The target is Coenzyme PQQ synthesis protein D from Pseudomonadota.

Target sequence: MPSRVARRTRRVTAHHRRTQKGRHAMMPMPADAGPSARPRLSQLFRLHWEPGERVYVLRYPQGMVKLNPSAGEILSRCDGTRELDEIIDELEALFGASGLAPDVYRFIDHARQRGWLD

Starting nanobody, numbered sequentially along its chain: QVQLVETGGGLVQAGGSLRLSCAASGNTIGLYDMGWYRQAPGKQRELVAAIFHRGITDYADSVQGRFTISRDNAKNAVYLQMNSLTPEDTAVYFCNARKLSFDPEEKGPNYWGQGTQVTVSS

Folding the sequences together gives this model.
Amino acid sequence: MPSRVARRTRRVTAHHRRTQKGRHAMMPMPADAGPSARPRLSQLFRLHWEPGERVYVLRYPQGMVKLNPSAGEILSRCDGTRELDEIIDELEALFGASGLAPDVYRFIDHARQRGWLD
Amino acid sequence: QVQLVETGGGLVQAGGSLRLSCAASGNTIGLYDMGWYRQAPGKQRELVAAIFHRGITDYADSVQGRFTISRDNAKNAVYLQMNSLTPEDTAVYFCNARKLSFDPEEKGPNYWGQGTQVTVSS
């Protein structure tokens, strides 16, 4: 039946798009947090790029936090549309680097503890 | 960890030009904010120019319009083009790299080159 063949083909294509180097040797993520989770900035916060000061700023009703550049680039991608692996791939391309997964995992964990992410 | 080596310093007449190069090894400069600092004898080290991961640049007032910082990630190098030099530009020039930190509110560690002497004669 044609629809099942099309689903197989799309699944294989989606699998290739998720990992460029095949199966990356990644650390297992916590099951309850889920590496397939799509991190999303909490509605209590607004992320801004401040051109005059050249920083990302995270604003909330009682104040703001000035972010370092990597935090800003991570949080700008936390819009609920990207899996964590996709965020890592984009950052590695942005910075021309590899091996950022542990840093991004740690950042996401800390951001959740601070209530910045849903 | 990154290691930085400056070249291109030397003696030049006032009004002349020099181009400094900073070759980086051990890591890609893409993970660093890069800059040039200078130190004249008996003075504090001061920022000359910086280039950030988005390509945004910043310059000391005393060099604005005369100096241009640039980066080449493919060659893993940073450059300082210095035009219209005056004796006040005489100093040791240092390349600096500050590693991006993934701790949201912290700056990463600094790395410095050994420096290159620029001497501008009147």

All structures and binding outcomes here are computer predictions, not measurements.

What does Leu100Ile in the binder's CDR3 do? It is predicted to be neutral, so the starting design remains the current lead. Leucine rests against the target's Pro69 and Phe95, while isoleucine keeps Phe95 and trades Pro69 for Ser70 as the pose shifts. One contact may roughly make up for the other.

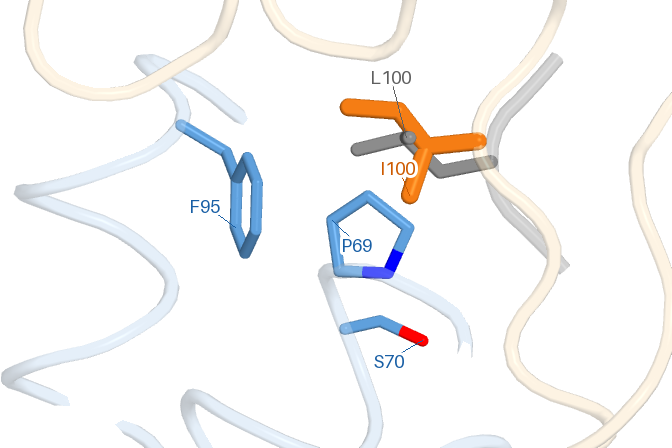
Leu100Ile, with the old side chain in gray, the new one in orange and target Pro69, Ser70 and Phe95 in blue. Only one of the repeated predictions is pictured each time, with dashes for its possible hydrogen bonds; some don't hold up in repeat predictions, and the text doesn't count them.

How does Leu31Ile/Asp103Asn, in CDR1 and CDR3, fare? Computed binding goes down, and the pair is dropped. Leu31 lies against target Phe95 and Ala97, which isoleucine only grazes, while binder residue 103 keeps its backbone hydrogen bond to target Asn68. Looser CDR1 packing is the likelier cause, though neither change is tested alone.

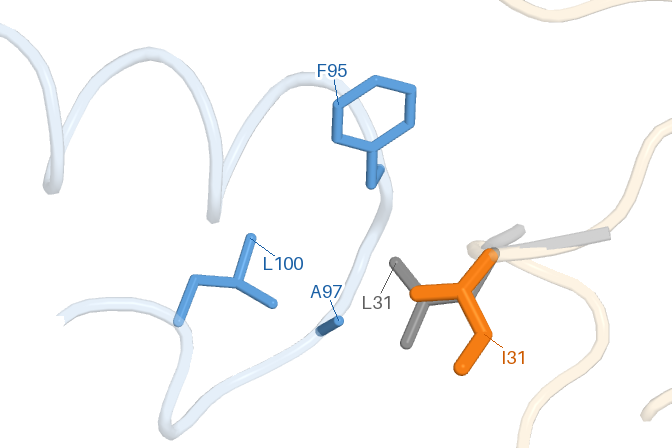
Leu31Ile beside target Phe95, Ala97 and Leu100.

What follows from Arg54His/Glu105Pro, in CDR2 and CDR3? The variant ranks far worse. In the current lead, binder Arg54 forms a salt bridge with target Glu73, and Glu105 forms another with target Arg114 while touching Val65. The variant cannot be placed reliably, so its contacts are unknown. Mostly neutral histidine and uncharged proline would probably give up both bridges, and proline also restricts the backbone.

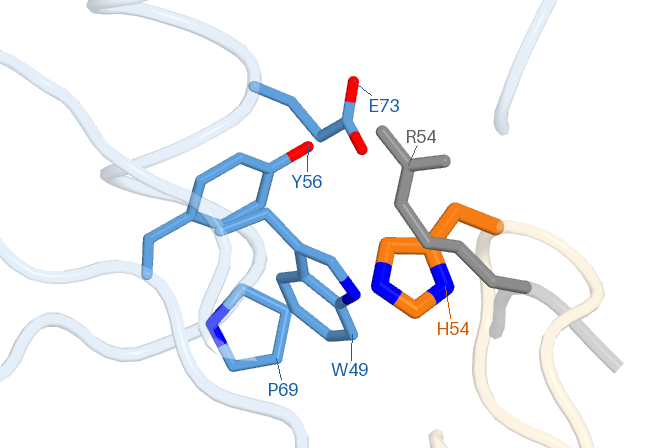
Arg54His with target Trp49, Tyr56, Pro69 and Glu73.

Does Leu31Phe in CDR1 help or hurt? The calculation disfavors it. Leucine fits against target Phe95 and Ala97, but with phenylalanine no dependable binding arrangement emerges. Although the ring is hydrophobic too, it may be too broad for this spot.

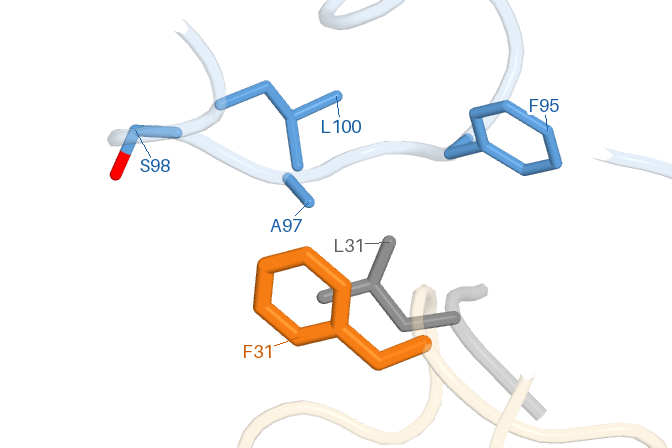
Leu31Phe near target Phe95, Ala97, Ser98 and Leu100.

What about the neighboring CDR1 change, Gly30Gln? It is predicted to be deleterious. Gly30 only brushes target Phe95, and the variant's placement is uncertain, so the contacts do not explain the result. The loop may need glycine's small size or backbone freedom.

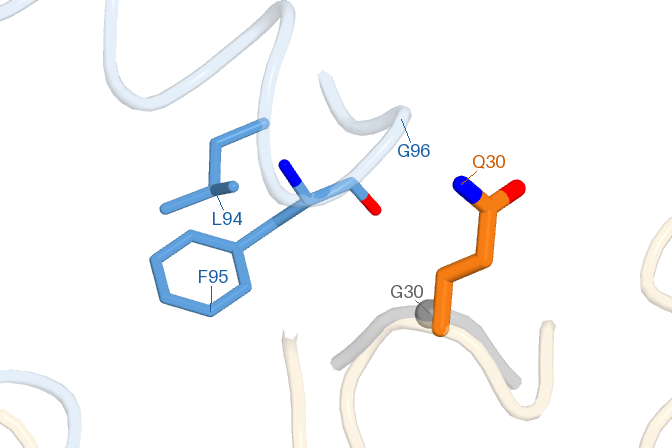
Gly30Gln alongside target Leu94, Phe95 and Gly96.

Where does Arg54Tyr/Leu100Arg, in CDR2 and CDR3, leave the binder? Computed binding falls sharply. Binder Arg54 pairs with target Glu73 and binder Leu100 covers target Pro69 and Phe95, whereas the variant has no trustworthy pose. Losing a salt bridge and bringing a charge onto a nonpolar patch could each contribute.

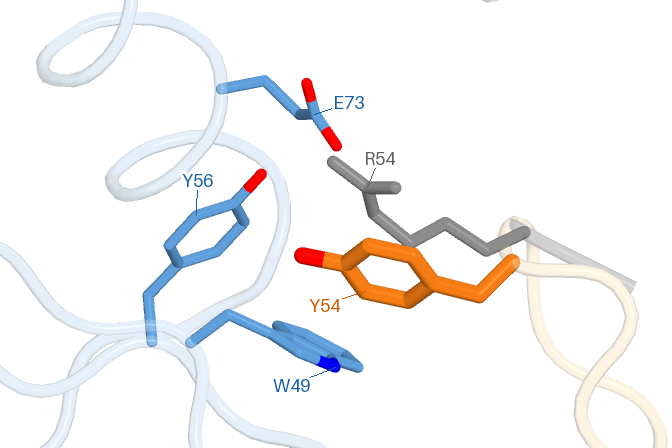
Arg54Tyr, laid onto the earlier design's pose, with target Trp49, Tyr56 and Glu73.

What happens when that tyrosine comes with a CDR1 change, as Gly30Ser/Arg54Tyr? This step ranks worse than the current lead. It replaces both the glycine that skims target Phe95 and the arginine that pairs with target Glu73, and the new contacts cannot be assigned. Every variant lacking binder Arg54 has lost ground, which suggests that its charge matters, although each carries a second change.

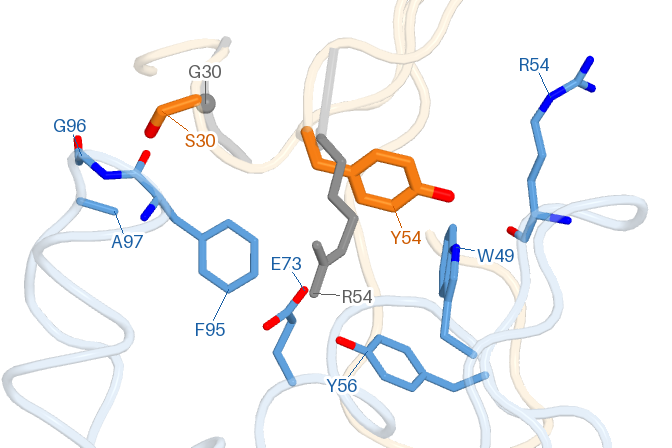
Gly30Ser/Arg54Tyr, laid onto the earlier design's pose, with target residues including Trp49, Glu73, Phe95 and Gly96.

How does the calculation treat Ser101Asn in CDR3? The change is disfavored. Ser101 hydrogen-bonds through its backbone to target Asn68 and Ser70, and the asparagine variant has no well-defined placement. Asparagine could in principle make the same backbone bonds, so its extra bulk or conformational preferences may be responsible.

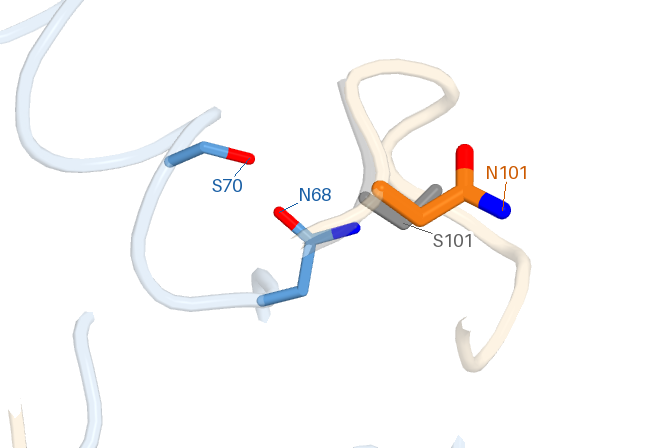
Ser101Asn next to target Asn68 and Ser70.

What if a CDR2 change joins it, giving Ile56Leu/Ser101Asn? Computed binding again goes down, and the starting design is still the current lead. Ile56 sits against the target's Trp49 and Arg54, and Ser101 bonds to Asn68 and Ser70, but the variant's contacts are unresolved. Since Ser101Asn is disfavored alone, this step says little about leucine at position 56.

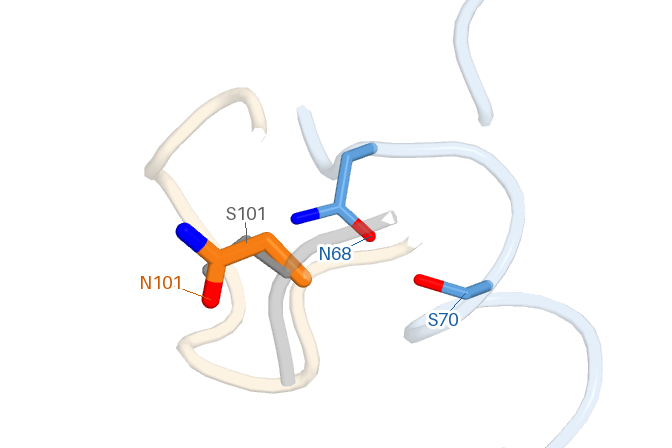
Ser101Asn in the double variant, with target Asn68 and Ser70.

What is the effect of His53Trp/Ile56Phe, both in CDR2? The pair is predicted to be beneficial and is carried into the current lead. His53 touches target Pro69 and Phe95 and hydrogen-bonds to Glu73. Tryptophan preserves all of this and adds packing against Trp49 and Glu73. Phe56, like isoleucine, lies against the target's Trp49 and Arg54. Elsewhere, binder Thr28 gains a hydrogen bond to the backbone of target Gly96, while binder Asp58 stops packing against target Arg54. Larger rings plausibly cover this partly aromatic surface more fully, with tryptophan still offering a hydrogen-bond donor, but the credit cannot be divided between the changes.

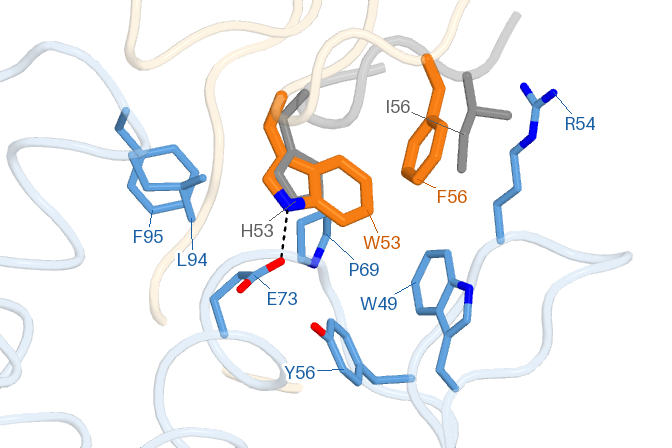
His53Trp/Ile56Phe among target Trp49, Arg54, Tyr56, Pro69, Glu73, Leu94 and Phe95.

How does Leu100Gln/Glu105Leu in CDR3 compare with that design? It ranks better and becomes the current lead. Gln100 lies against target Pro69 and Phe95 as leucine did, probably using its methylene groups. Leu105 gives up the salt bridge to target Arg114 and makes only glancing contact with Val65, Lys66, Asn68, Arg114 and Trp116. Binder Leu31 now reaches target Leu100, while Thr28 loses its contacts with target Gly96 and Ala97. These mixed shifts do not clearly explain the gain, and neither change is isolated.

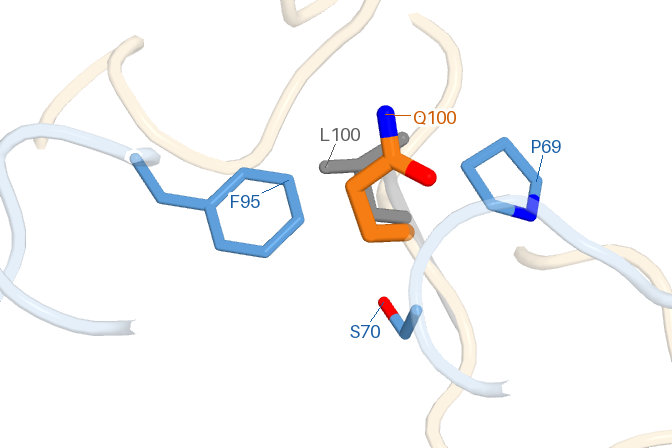
Leu100Gln with target Pro69, Ser70 and Phe95.

What does Trp53Asn do in CDR2? Computed binding drops steeply. In the current lead, Trp53 spans target Trp49, Pro69, Glu73, Leu94 and Phe95 and hydrogen-bonds to Glu73. With asparagine, the binder cannot be positioned with confidence. An amide can also donate a hydrogen bond, so the missing ingredient is probably the broad ring surface.

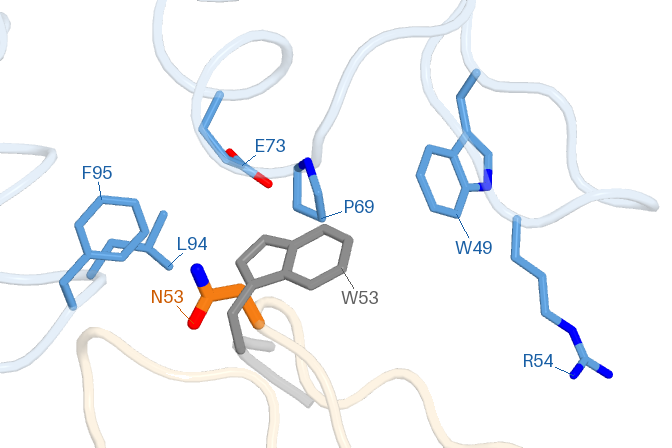
Trp53Asn amid target Trp49, Arg54, Pro69, Glu73, Leu94 and Phe95.

How is Gln100Val in CDR3 received? The calculation strongly disfavors it. Glutamine contacts target Pro69 and Phe95, whereas valine meets Ser70 and Phe95 in a shifted pose. Isoleucine makes the same trade in the starting design and is neutral there, so losing Pro69 is not a full explanation. Valine's shorter reach, the loss of the amide or the altered surrounding interface may matter.

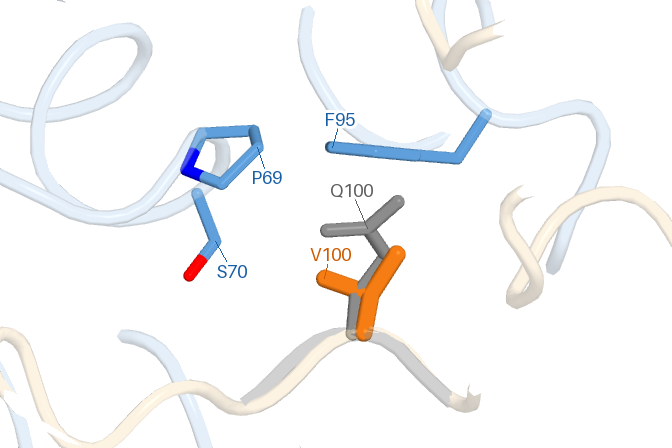
Gln100Val beside target Pro69, Ser70 and Phe95.

What comes of Trp53Val/Leu105Tyr, in CDR2 and CDR3? The pair is predicted to be highly deleterious. It replaces the tryptophan that stretches from target Trp49 to Phe95 and the leucine that sits loosely by Val65 and Arg114, and no reliable pose results. Valine offers neither a ring nor a side-chain donor for Glu73, which fits the Trp53Asn result, but tyrosine may share the blame.

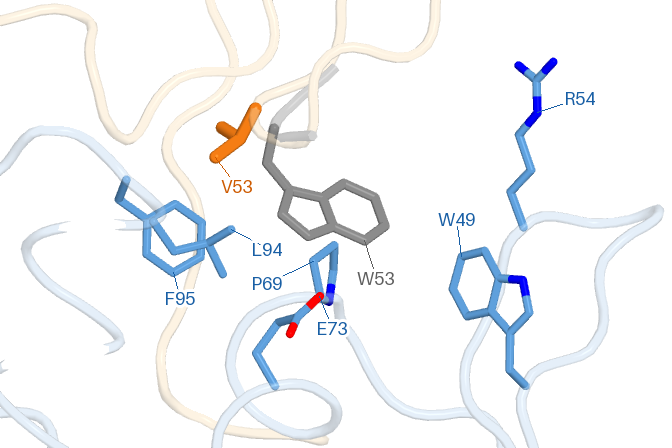
Trp53Val, laid onto the earlier design's pose, with target Trp49, Arg54, Pro69, Glu73, Leu94 and Phe95.

How does Leu105Gln in CDR3 turn out? Computed binding goes up, and this variant becomes the current lead. Where leucine only skims its target neighbors, glutamine settles against Val65, and the adjacent binder Pro104 gains contact with target Ala71. A flexible, polar side chain may better suit a site bordered by the target's charged Lys66 and Arg114.

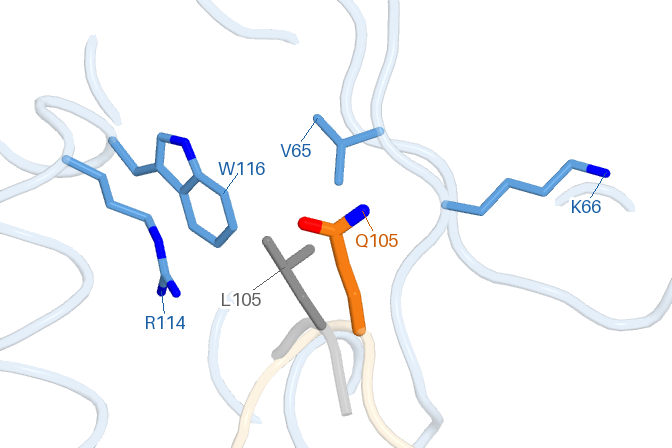
Leu105Gln with target Val65, Lys66, Arg114 and Trp116.

What results from Leu31Tyr/Thr57Gly, in CDR1 and CDR2? The step ranks far worse and is not kept. Leu31 nestles against the target's Phe95, Ala97 and Leu100, and the backbone of Thr57 hydrogen-bonds to target Arg54. The variant's placement is too uncertain to read. Tyrosine may crowd the patch, as suspected for phenylalanine, while glycine may loosen CDR2.

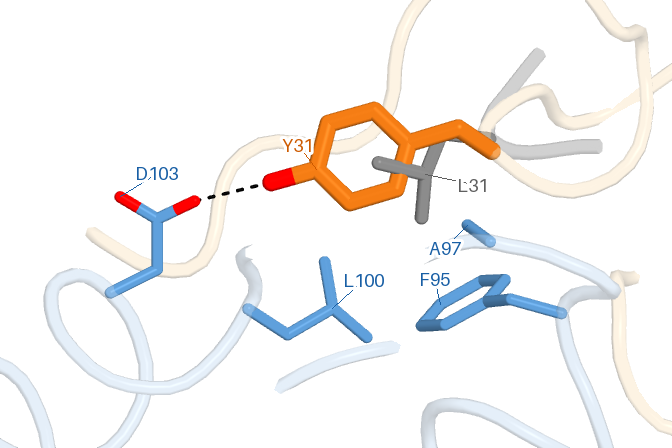
Leu31Tyr near target Phe95, Ala97, Leu100 and Asp103.

The best design overall carries His53Trp/Ile56Phe/Leu100Gln/Glu105Gln. It ranks far better than the start, and its interface is predicted with confidence.

Final sequence: QVQLVETGGGLVQAGGSLRLSCAASGNTIGLYDMGWYRQAPGKQRELVAAIFWRGFTDYADSVQGRFTISRDNAKNAVYLQMNSLTPEDTAVYFCNARKQSFDPQEKGPNYWGQGTQVTVSS

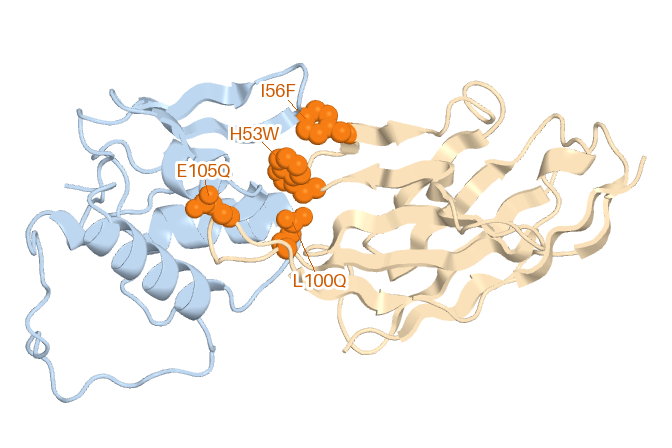
The whole final complex, with the target in pale blue, the binder in pale orange and the side chains that differ from the start as orange spheres.

Against this target, the predictions favor an aromatic CDR2. Binder position 53 does best with tryptophan, which covers target Trp49, Pro69 and Phe95 and hydrogen-bonds to Glu73. Phenylalanine at 56, introduced with it, lies against the target's Trp49 and Arg54. Complementary charges flank these rings, with binder Arg54 pairing with target Glu73, despite the like charge of target Arg77 nearby, and binder Asp58 pairing with target Arg54. In CDR1, the calculation prefers glycine at 30 and leucine at 31, the latter facing the nonpolar patch of target Phe95, Ala97 and Leu100.

In CDR3, the favored design holds target Asn68 through the backbone of binder residues 101, 103, 104 and 106. Binder Phe102 rests on a patch that includes target Ile74 and Leu100, and Pro104 on one that includes Phe107 and Trp116, though neither is varied here. Position 100 appears to suit an uncharged side chain long enough to span target Pro69 and Phe95. At 105, glutamine is preferred to leucine, and a salt bridge seems dispensable.

The predictions argue against small residues at 53, aromatic rings at 31, valine at 100 and asparagine at 101. On the weaker evidence of paired changes, they also discourage replacing binder Arg54 or introducing isoleucine at 31, glycine at 57, arginine at 100 or proline at 105.